# Replacements in a minibinder against a Bacillota lysophospholipase

An arginine, set beside a proline in a surface loop, marked the binding site on this Bacillota lysophospholipase. The site also included a pair of glycines, a helix bearing small nonpolar side chains and the acidic start of the chain.

Target sequence: MTDYEIKVQNFRCLNAAAKKGETVFVGSSLCELFPISEMLQNVEPRIRVYNRGIGGDVTDGLLQRMEESVFALEPKKVFINIGTNDISRPGYTRARLLAQYRKILEQIKVRLPETKIYVLSYYPVNRALPGTDPAQVEAMFGARTNAELRAVNAELEALAASLGCAYIDVFDCLTDESGNLRAEYTIEGMHMYANGYAVVLERLLPYLLENI

Starting minibinder, 63 residues: MDKKMMLREALGFTEEEADFILELVRQGGLSRDELKNAIRAYFKKNGVDLTEDDLKKVFALVL

This is the structural model for those sequences.
């Protein structure tokens, strides 16, 4: 079994014990690594969240696991951040990514018409951390630049609006004065420590608490 | 982060694509040009034309 298949099987096992009608987070590594259930233990009232992120995943990967990651849980709310790995793929176009994102959102709306959908902006990156090799930076980030992330974010906001989904901007709350992901928040310029996620949670909390 | 996850996140490769590259490198016995040609041919079968620049990124991550 692949790592992807193992994680999907674990979601099936977890879903058997999960409460329906709660909140689900879906995405790639930035979702999977978000320790939101631990961080919400410090929040009142209690908010039940199920994390269904898979590291390395792309929009096609999420489309293949919508049942296990979303529909089986019959969530009241879905928070989604997917597609940054699609930006890195050879042959990437913004239009192709947005078409894939639309498919995901439309499937949720058709299968779960009462579910509130919250589209997160992508997070910034930092391609200029001290001591990094330019060849390694290019290999690691590719087309994943803050300029491209902002451009896709603008189109994601419009897409969310056109489908009656909420859009939550978490980009500039994470940037330094140069517009880069704050160095103290990041491991290597892309992935974050819990202090970065604390800033994200602060922005998400009103949405997590509404209509609870 | 392991090399498989780097290939997946930095280049948007599928798990199968990443596994193919890593197994090819692990087996050894191919020159850099032979590795490049084998990787390019594998992706070409799936309709993806890797550029020289793409292959440089792969090698920066796995070698």
């Amino acid at each position: 079994m692949t790592d992807y298949e193992i994680k999907v099987q674990n979601f099936r096992c977890l879903n058997a014990a999960a409460k329906k009608g709660e909140t689900v987070f879906v995405g790639s590594s930035l979702c999977e690594l978000f320790p939101i259930s631990e961080m919400l233990q410090n929040v009142e009232p209690r908010i039940r969240v199920y994390n269904r992120g898979i590291g390395g995943d792309v929009t096609d990967g999420l489309l293949q696991r919508m049942e296990e990651s979303v529909f089986a849980l019959e969530p009241k709310k879905v928070f989604i951040n997917i597609g940054t790995n699609d930006i890195s793929r050879p042959g990437y176009t913004r239009a192709r990514l947005l078409a894939q994102y639309r498919k995901i959102l439309e499937q949720i709306k058709v299968r779960l018409p009462e579910t509130k959908i919250y589209v997160l902006s992508y997070y910034p990156v930092n391609r200029a951390l001290p001591g990094t090799d330019p060849a390694q930076v290019e290999a690691m980030f590719g087309a994943r630049t803050n300029a491209e992330l902002r451009a896709v974010n603008a189109e994601l906001e419009a897409l969310a609006a056109s489908l009656g989904c909420a859009y939550i901007d978490v980009f500039d709350c994470l940037t330094d004065e140069s517009g880069n992901l704050r160095a103290e928040y990041t491991i290597e310029g892309m992935h974050m420590y819990a202090n970065g996620y604390a800033v994200v949670l602060e922005r998400l909390l009103p949405y997590l608490l509404e209509n609870i | 982060m392991d090399k498989k996850m780097m290939l997946r996140e930095a280049l948007g490769f599928t798990e199968e694509e990443a596994d193919f590259i890593l197994e090819l490198v692990r087996q050894g016995g191919l020159s850099r040009d032979e590795l490049k040609n084998a990787i390019r041919a594998y992706f070409k079968k799936n309709g993806v034309d890797l550029t020289e620049d793409d292959l440089k990124k792969v090698f920066a991550l796995v070698l």

All structures and binding outcomes here were computational estimates, and none was measured. Each trial made its replacements in the binder, working from the best design so far.

## Trial 1: methionine 5 to asparagine, arginine 8 to glutamate, alanine 10 to valine, leucine 11 to phenylalanine

In the binder's first helix, Met5 rested on target Gly55, Arg8 hydrogen-bonded to the backbone of target Gly56, Ala10 met target Met140, and Leu11 grazed target Ser88, Arg89 and Pro90. Predicted binding was far weaker, and the variant could not be placed reliably. Reversing the charge at position 8 may have contributed, but no replacement was isolated.

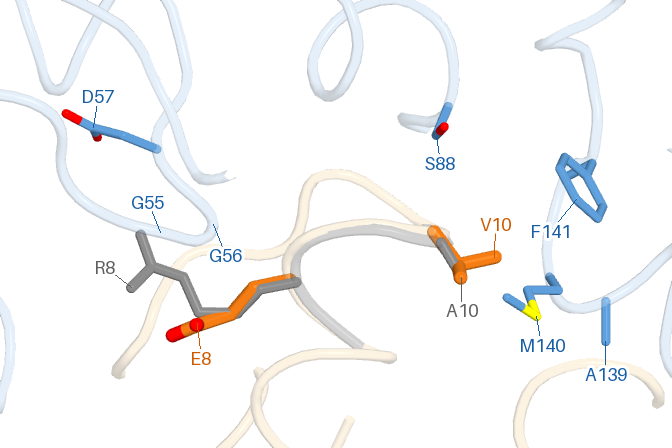
Alanine 10 to valine and arginine 8 to glutamate, overlaid on the earlier pose, with old side chains gray, new ones orange and target residues, including Gly56 and Met140, blue. In every panel, a dashed line is a polar contact in that particular model; some don't hold up in repeat predictions, and the text doesn't count them.

## Trial 2: glycine 12 to lysine

Binder Gly12, in the loop after the first helix, made a backbone hydrogen bond to target Arg89. Predicted affinity fell sharply, leaving no dependable model of the complex. Glycine allows backbone angles that strain other residues, and this turn may have needed them.

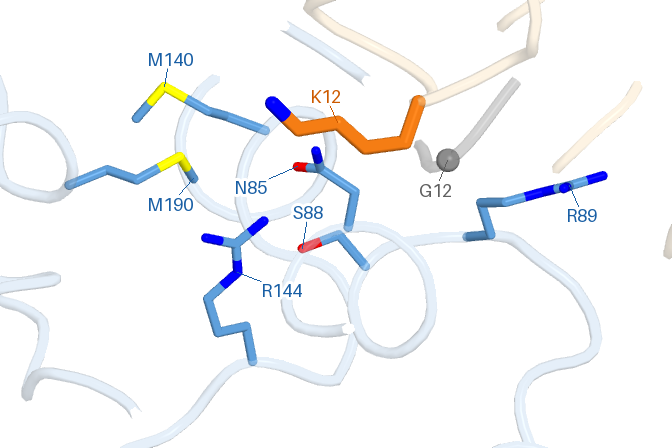
Glycine 12 to lysine, with target Asn85, Ser88 and Arg89.

## Trial 3: arginine 8 to tyrosine, glycine 12 to alanine, glutamate 15 to arginine, leucine 50 to phenylalanine

Binder Arg8 and Gly12 bonded to target Gly56 and Arg89, respectively. Binder Glu15 lay against target Thr2 and Asp3, and binder Leu50 against target Pro90. The variant was a much poorer predicted binder, of uncertain orientation. Losing the loop glycine was one plausible cause among several.

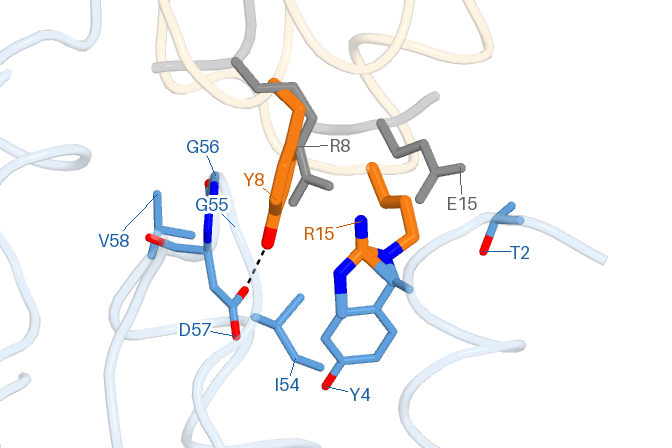
Glutamate 15 to arginine and arginine 8 to tyrosine, with target Thr2, Tyr4, Gly56 and Asp57.

## Trial 4: arginine 8 to histidine

Binder Arg8 lay across target Gly56 and hydrogen-bonded to its backbone. Computed binding went down steeply, with no reliable placement, so the starting design remained the best so far. Histidine, shorter and mostly neutral, probably lacked the reach and charge to serve this loop.

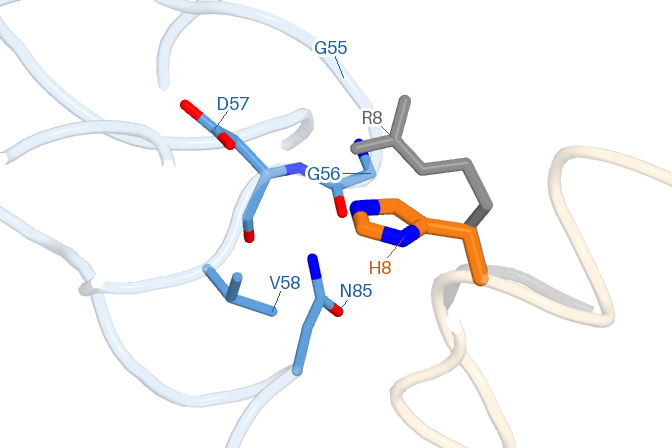
Arginine 8 to histidine, overlaid on the earlier pose, with target Gly55, Gly56 and Asp57.

## Trial 5: alanine 60 to valine

Ala60, in the binder's fourth helix, only brushed target Gln136 and Ala139. Predicted affinity rose, and the replacement was kept. Valine sat snugly against both residues, suggesting that its extra methyl groups filled a gap between the helices.

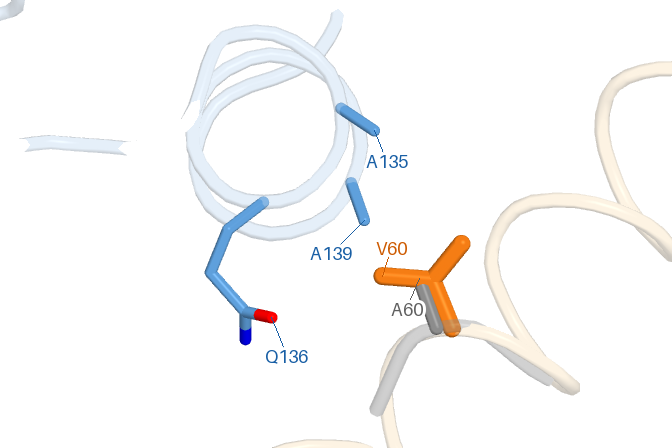
Alanine 60 to valine, with target Ala135, Gln136 and Ala139.

## Trial 6: leucine 11 to methionine

Binder Leu11 made glancing contact with target Ser88, Arg89, Pro90 and Ala139. Methionine was predicted to be advantageous and was carried forward. Its contacts were just as light and did not explain the gain.

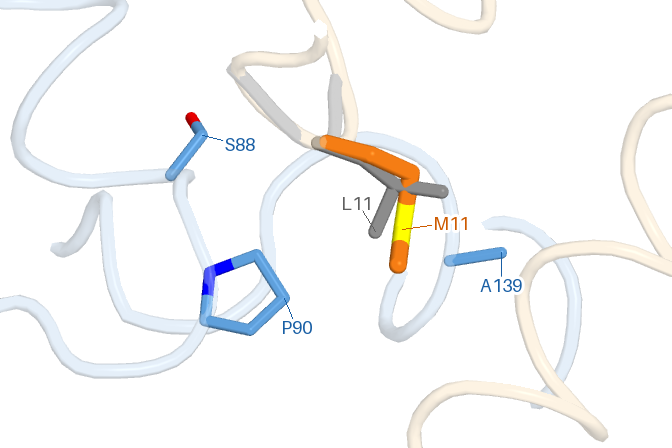
Leucine 11 to methionine, with target Ser88, Pro90 and Ala139.

## Trial 7: glutamate 15 to alanine

Glu15, in the binder's second helix, touched target Thr2 and hydrogen-bonded to the backbone of target Asp3 and Tyr4, while sitting near the negative charge of that aspartate. Predicted binding was about the same, and the replacement was not kept. Alanine retained only the Thr2 contact, and binder Arg8 gained a hydrogen bond to the backbone of target Gly55. That bond and reduced repulsion may have offset the losses.

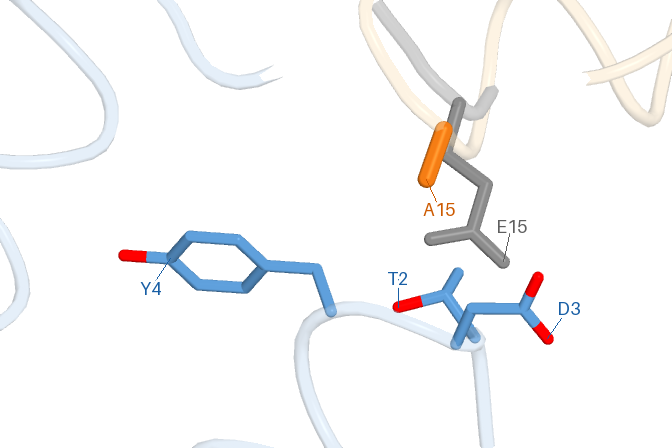
Glutamate 15 to alanine, with target Thr2, Asp3 and Tyr4.

## Trial 8: methionine 6 to serine, alanine 10 to glycine, glutamate 15 to alanine, aspartate 19 to glutamine

Binder Met6 and Asp19 had no lasting target contact, while Ala10 leaned on target Met140 and Glu15 engaged target Thr2 through Tyr4. Predicted binding was stronger, and all four replacements entered the best design so far.

On the binder, Ser6 stayed clear of the interface, Gly10 skimmed target Ser88, Ala139 and Met140, Ala15 rested on target Thr2, and Gln19 just reached target Met1 and Thr2. Binder Arg8 gained a salt bridge to target Asp3 and a hydrogen bond to the backbone of target Gly55. Salt bridges from binder Lys4 to target Asp3 and binder Lys57 to target Glu138 disappeared, as did the bond from binder Glu9 to the target Gly56 backbone. Removing negative charge near the target's acidic start may have helped, but Ala15 alone had been neutral and the others were not tried separately.

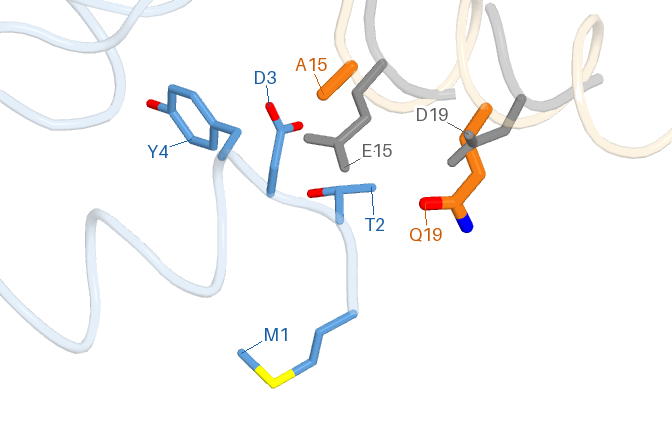
Glutamate 15 to alanine and aspartate 19 to glutamine, with target Met1 through Tyr4.

## Trial 9: methionine 1 to proline, glutamate 9 to lysine, glutamate 16 to aspartate, glutamate 17 to aspartate

In the binder, Met1 grazed target Glu188 and His191, Glu9 hydrogen-bonded to target Ser29 and His191, Glu16 sat near target Glu5, and Glu17 formed a salt bridge with target Arg89. Predicted affinity fell greatly, and no trustworthy complex emerged. Lys9 was a likely but unproven cause, since a charged lysine cannot accept hydrogen bonds as glutamate does.

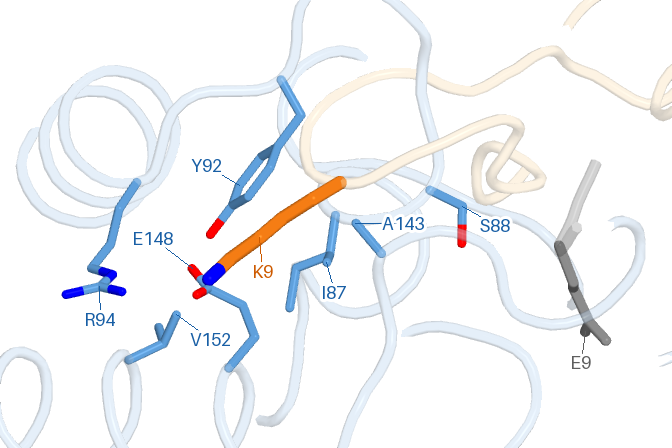
Glutamate 9 to lysine, overlaid on the earlier pose, with target Ser88, Tyr92, Arg94 and Glu148.

## Trial 10: glutamine 19 to lysine

Gln19, in the binder's second helix, lightly contacted target Met1 and Thr2. Lysine gave a poorer predicted binder, so glutamine stayed. The light contacts persisted and binder Val60 gained a backbone hydrogen bond to target Gln136, which left the decline unexplained.

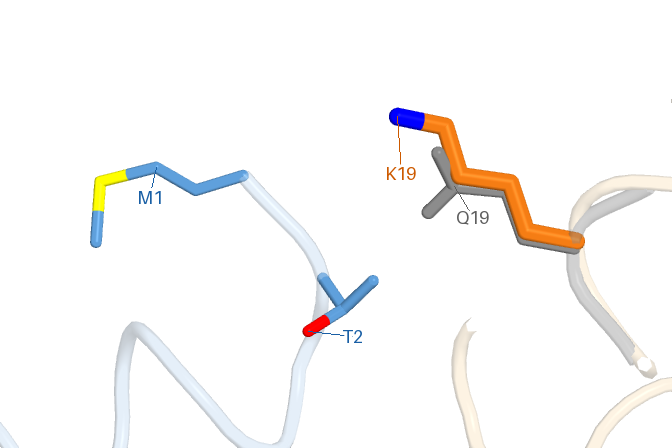
Glutamine 19 to lysine, with target Met1 and Thr2.

## Trial 11: aspartate 54 to asparagine

Asp54, in the binder's fourth helix, lay against target Pro90. Computed binding went down, and aspartate was retained. Asparagine made the same contact with a similar shape, so the charge may have mattered in a way the contacts did not reveal.

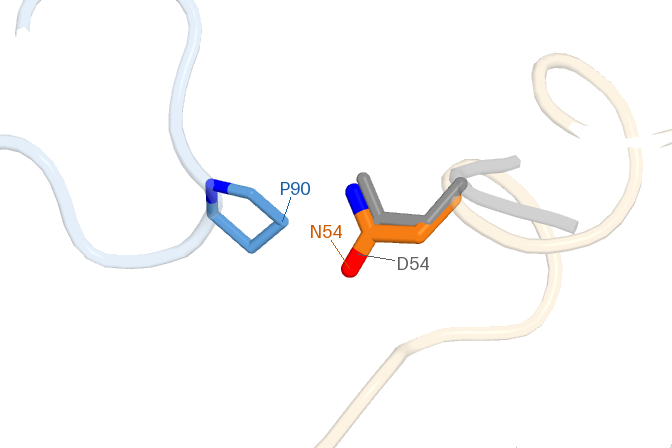
Aspartate 54 to asparagine, with target Pro90.

## Trial 12: arginine 8 to lysine, threonine 14 to serine, glutamate 17 to aspartate, valine 48 to serine

Binder Arg8 now formed salt bridges with target Asp3 and Asp57 and bonded to the backbone of target Gly55 and Gly56. Binder Glu17 paired with target Arg89, which binder Thr14 and Val48 only brushed. The combination was predicted to be severely damaging, and its placement was unresolved. Lysine and aspartate preserved the charges, but perhaps not arginine's spread of hydrogen bonds or glutamate's reach.

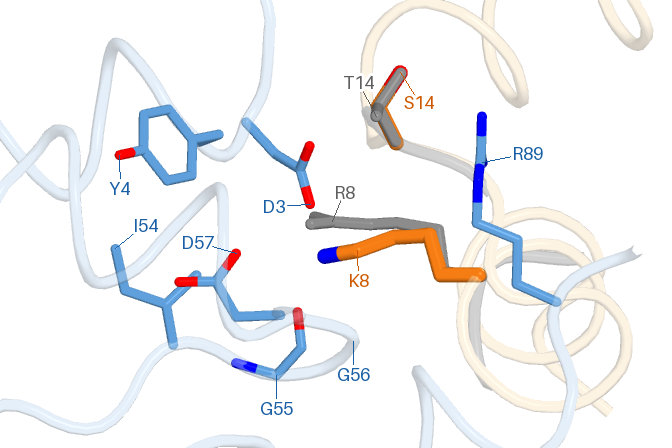
Arginine 8 to lysine and threonine 14 to serine, overlaid on the earlier pose, with target Asp3, Gly56, Asp57 and Arg89.

## Trial 13: glycine 10 to leucine

Gly10, in the binder's first helix, skimmed target Ser88, Ala139 and Met140. Predicted binding became much weaker, with no credible bound arrangement. Alanine and glycine had both fitted here, so leucine was probably too bulky.

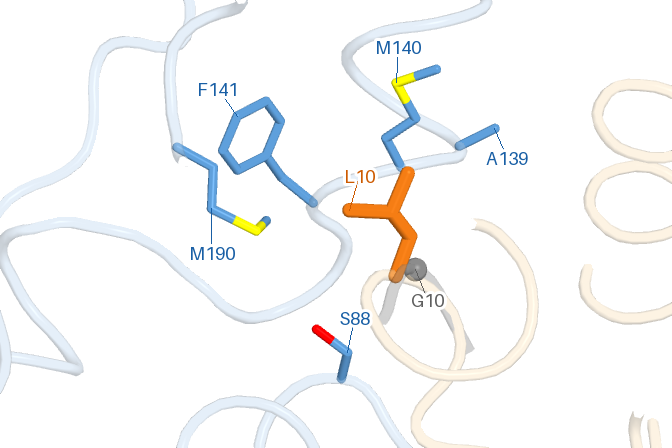
Glycine 10 to leucine, with target Ser88, Ala139 and Met140.

## Trial 14: arginine 8 to threonine, glycine 12 to serine, threonine 14 to aspartate, valine 60 to glutamine

Binder Arg8 held the target's glycine pair and nearby aspartates, binder Gly12 and Thr14 met target Arg89, and binder Val60 nestled against target Ala135, Gln136 and Ala139. Computed binding went far down, and new contacts could not be assigned. Positions 8 and 12 had each been sensitive alone, so either could have accounted for the loss.

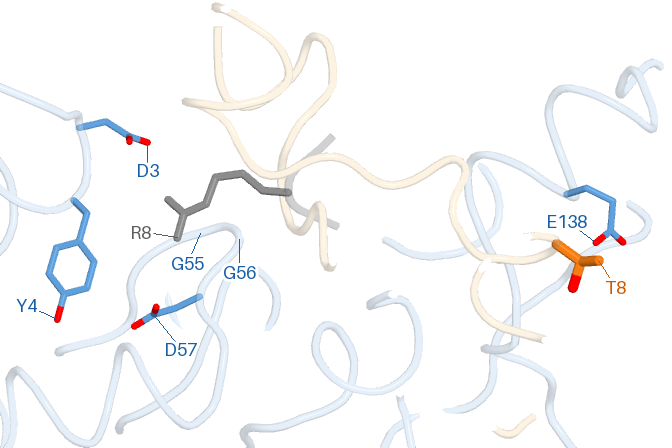
Arginine 8 to threonine, overlaid on the earlier pose, with target Asp3, Gly55, Gly56 and Asp57.

## Trial 15: methionine 5 to glutamate, alanine 15 to lysine, glutamine 19 to aspartate, leucine 61 to methionine

In the binder, Met5 covered target Gly55, Ala15 and Gln19 adjoined target Thr2, and Leu61 rested on target Ala139 and Met140. Predicted affinity fell heavily, and the variant had no reliable position. Placing a carboxylate against target Gly55 may have been costly, though the effects could not be separated.

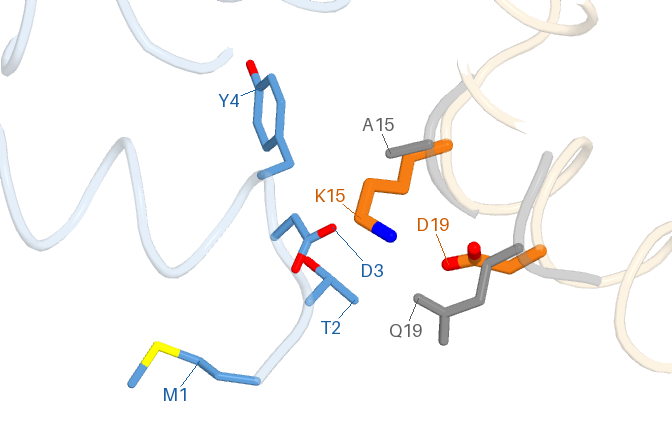
Alanine 15 to lysine and glutamine 19 to aspartate, with target Met1 through Tyr4.

## The final design

The design from trial 8 was the best overall, a far better predicted binder than the start, with a confidently modelled interface. It carried methionine 6 to serine, alanine 10 to glycine, leucine 11 to methionine, glutamate 15 to alanine, aspartate 19 to glutamine and alanine 60 to valine.

Final sequence: MDKKMSLREGMGFTAEEAQFILELVRQGGLSRDELKNAIRAYFKKNGVDLTEDDLKKVFVLVL

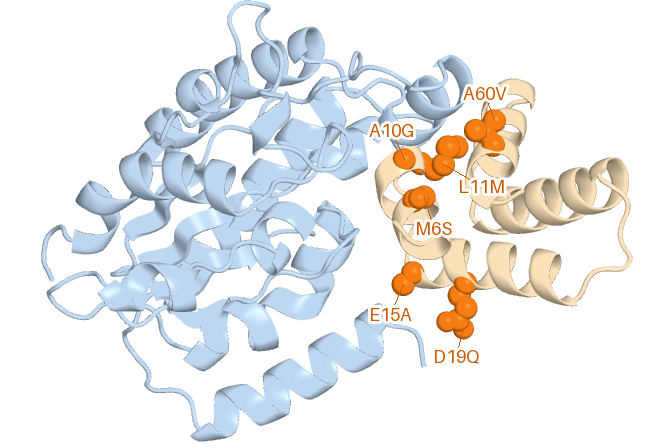
The final complex, with the target pale blue, the binder pale orange and side chains differing from the start as orange spheres.

## What the predictions favored

The predictions favored a binder with arginine at position 8, reaching target Asp3, Gly55, Gly56 and Asp57, a very small residue at 10 facing target Met140, and glycine at 12 beside target Arg89. Single replacements supported all three. Binder Glu9, bonded to target Ser29 and His191, and binder Glu17, paired with target Arg89, also appeared to carry the interface, although they were changed only in groups.

Around this core, the predictions preferred binder Val60 against the target helix bearing Ala139, methionine over leucine at 11, glutamine over lysine at 19 and aspartate over asparagine at 54. Alanine was tolerated at 15. They argued against bulk at binder position 10, a side chain at 12, any of the tried substitutes for Arg8 and, less certainly, charge reversal at Glu9.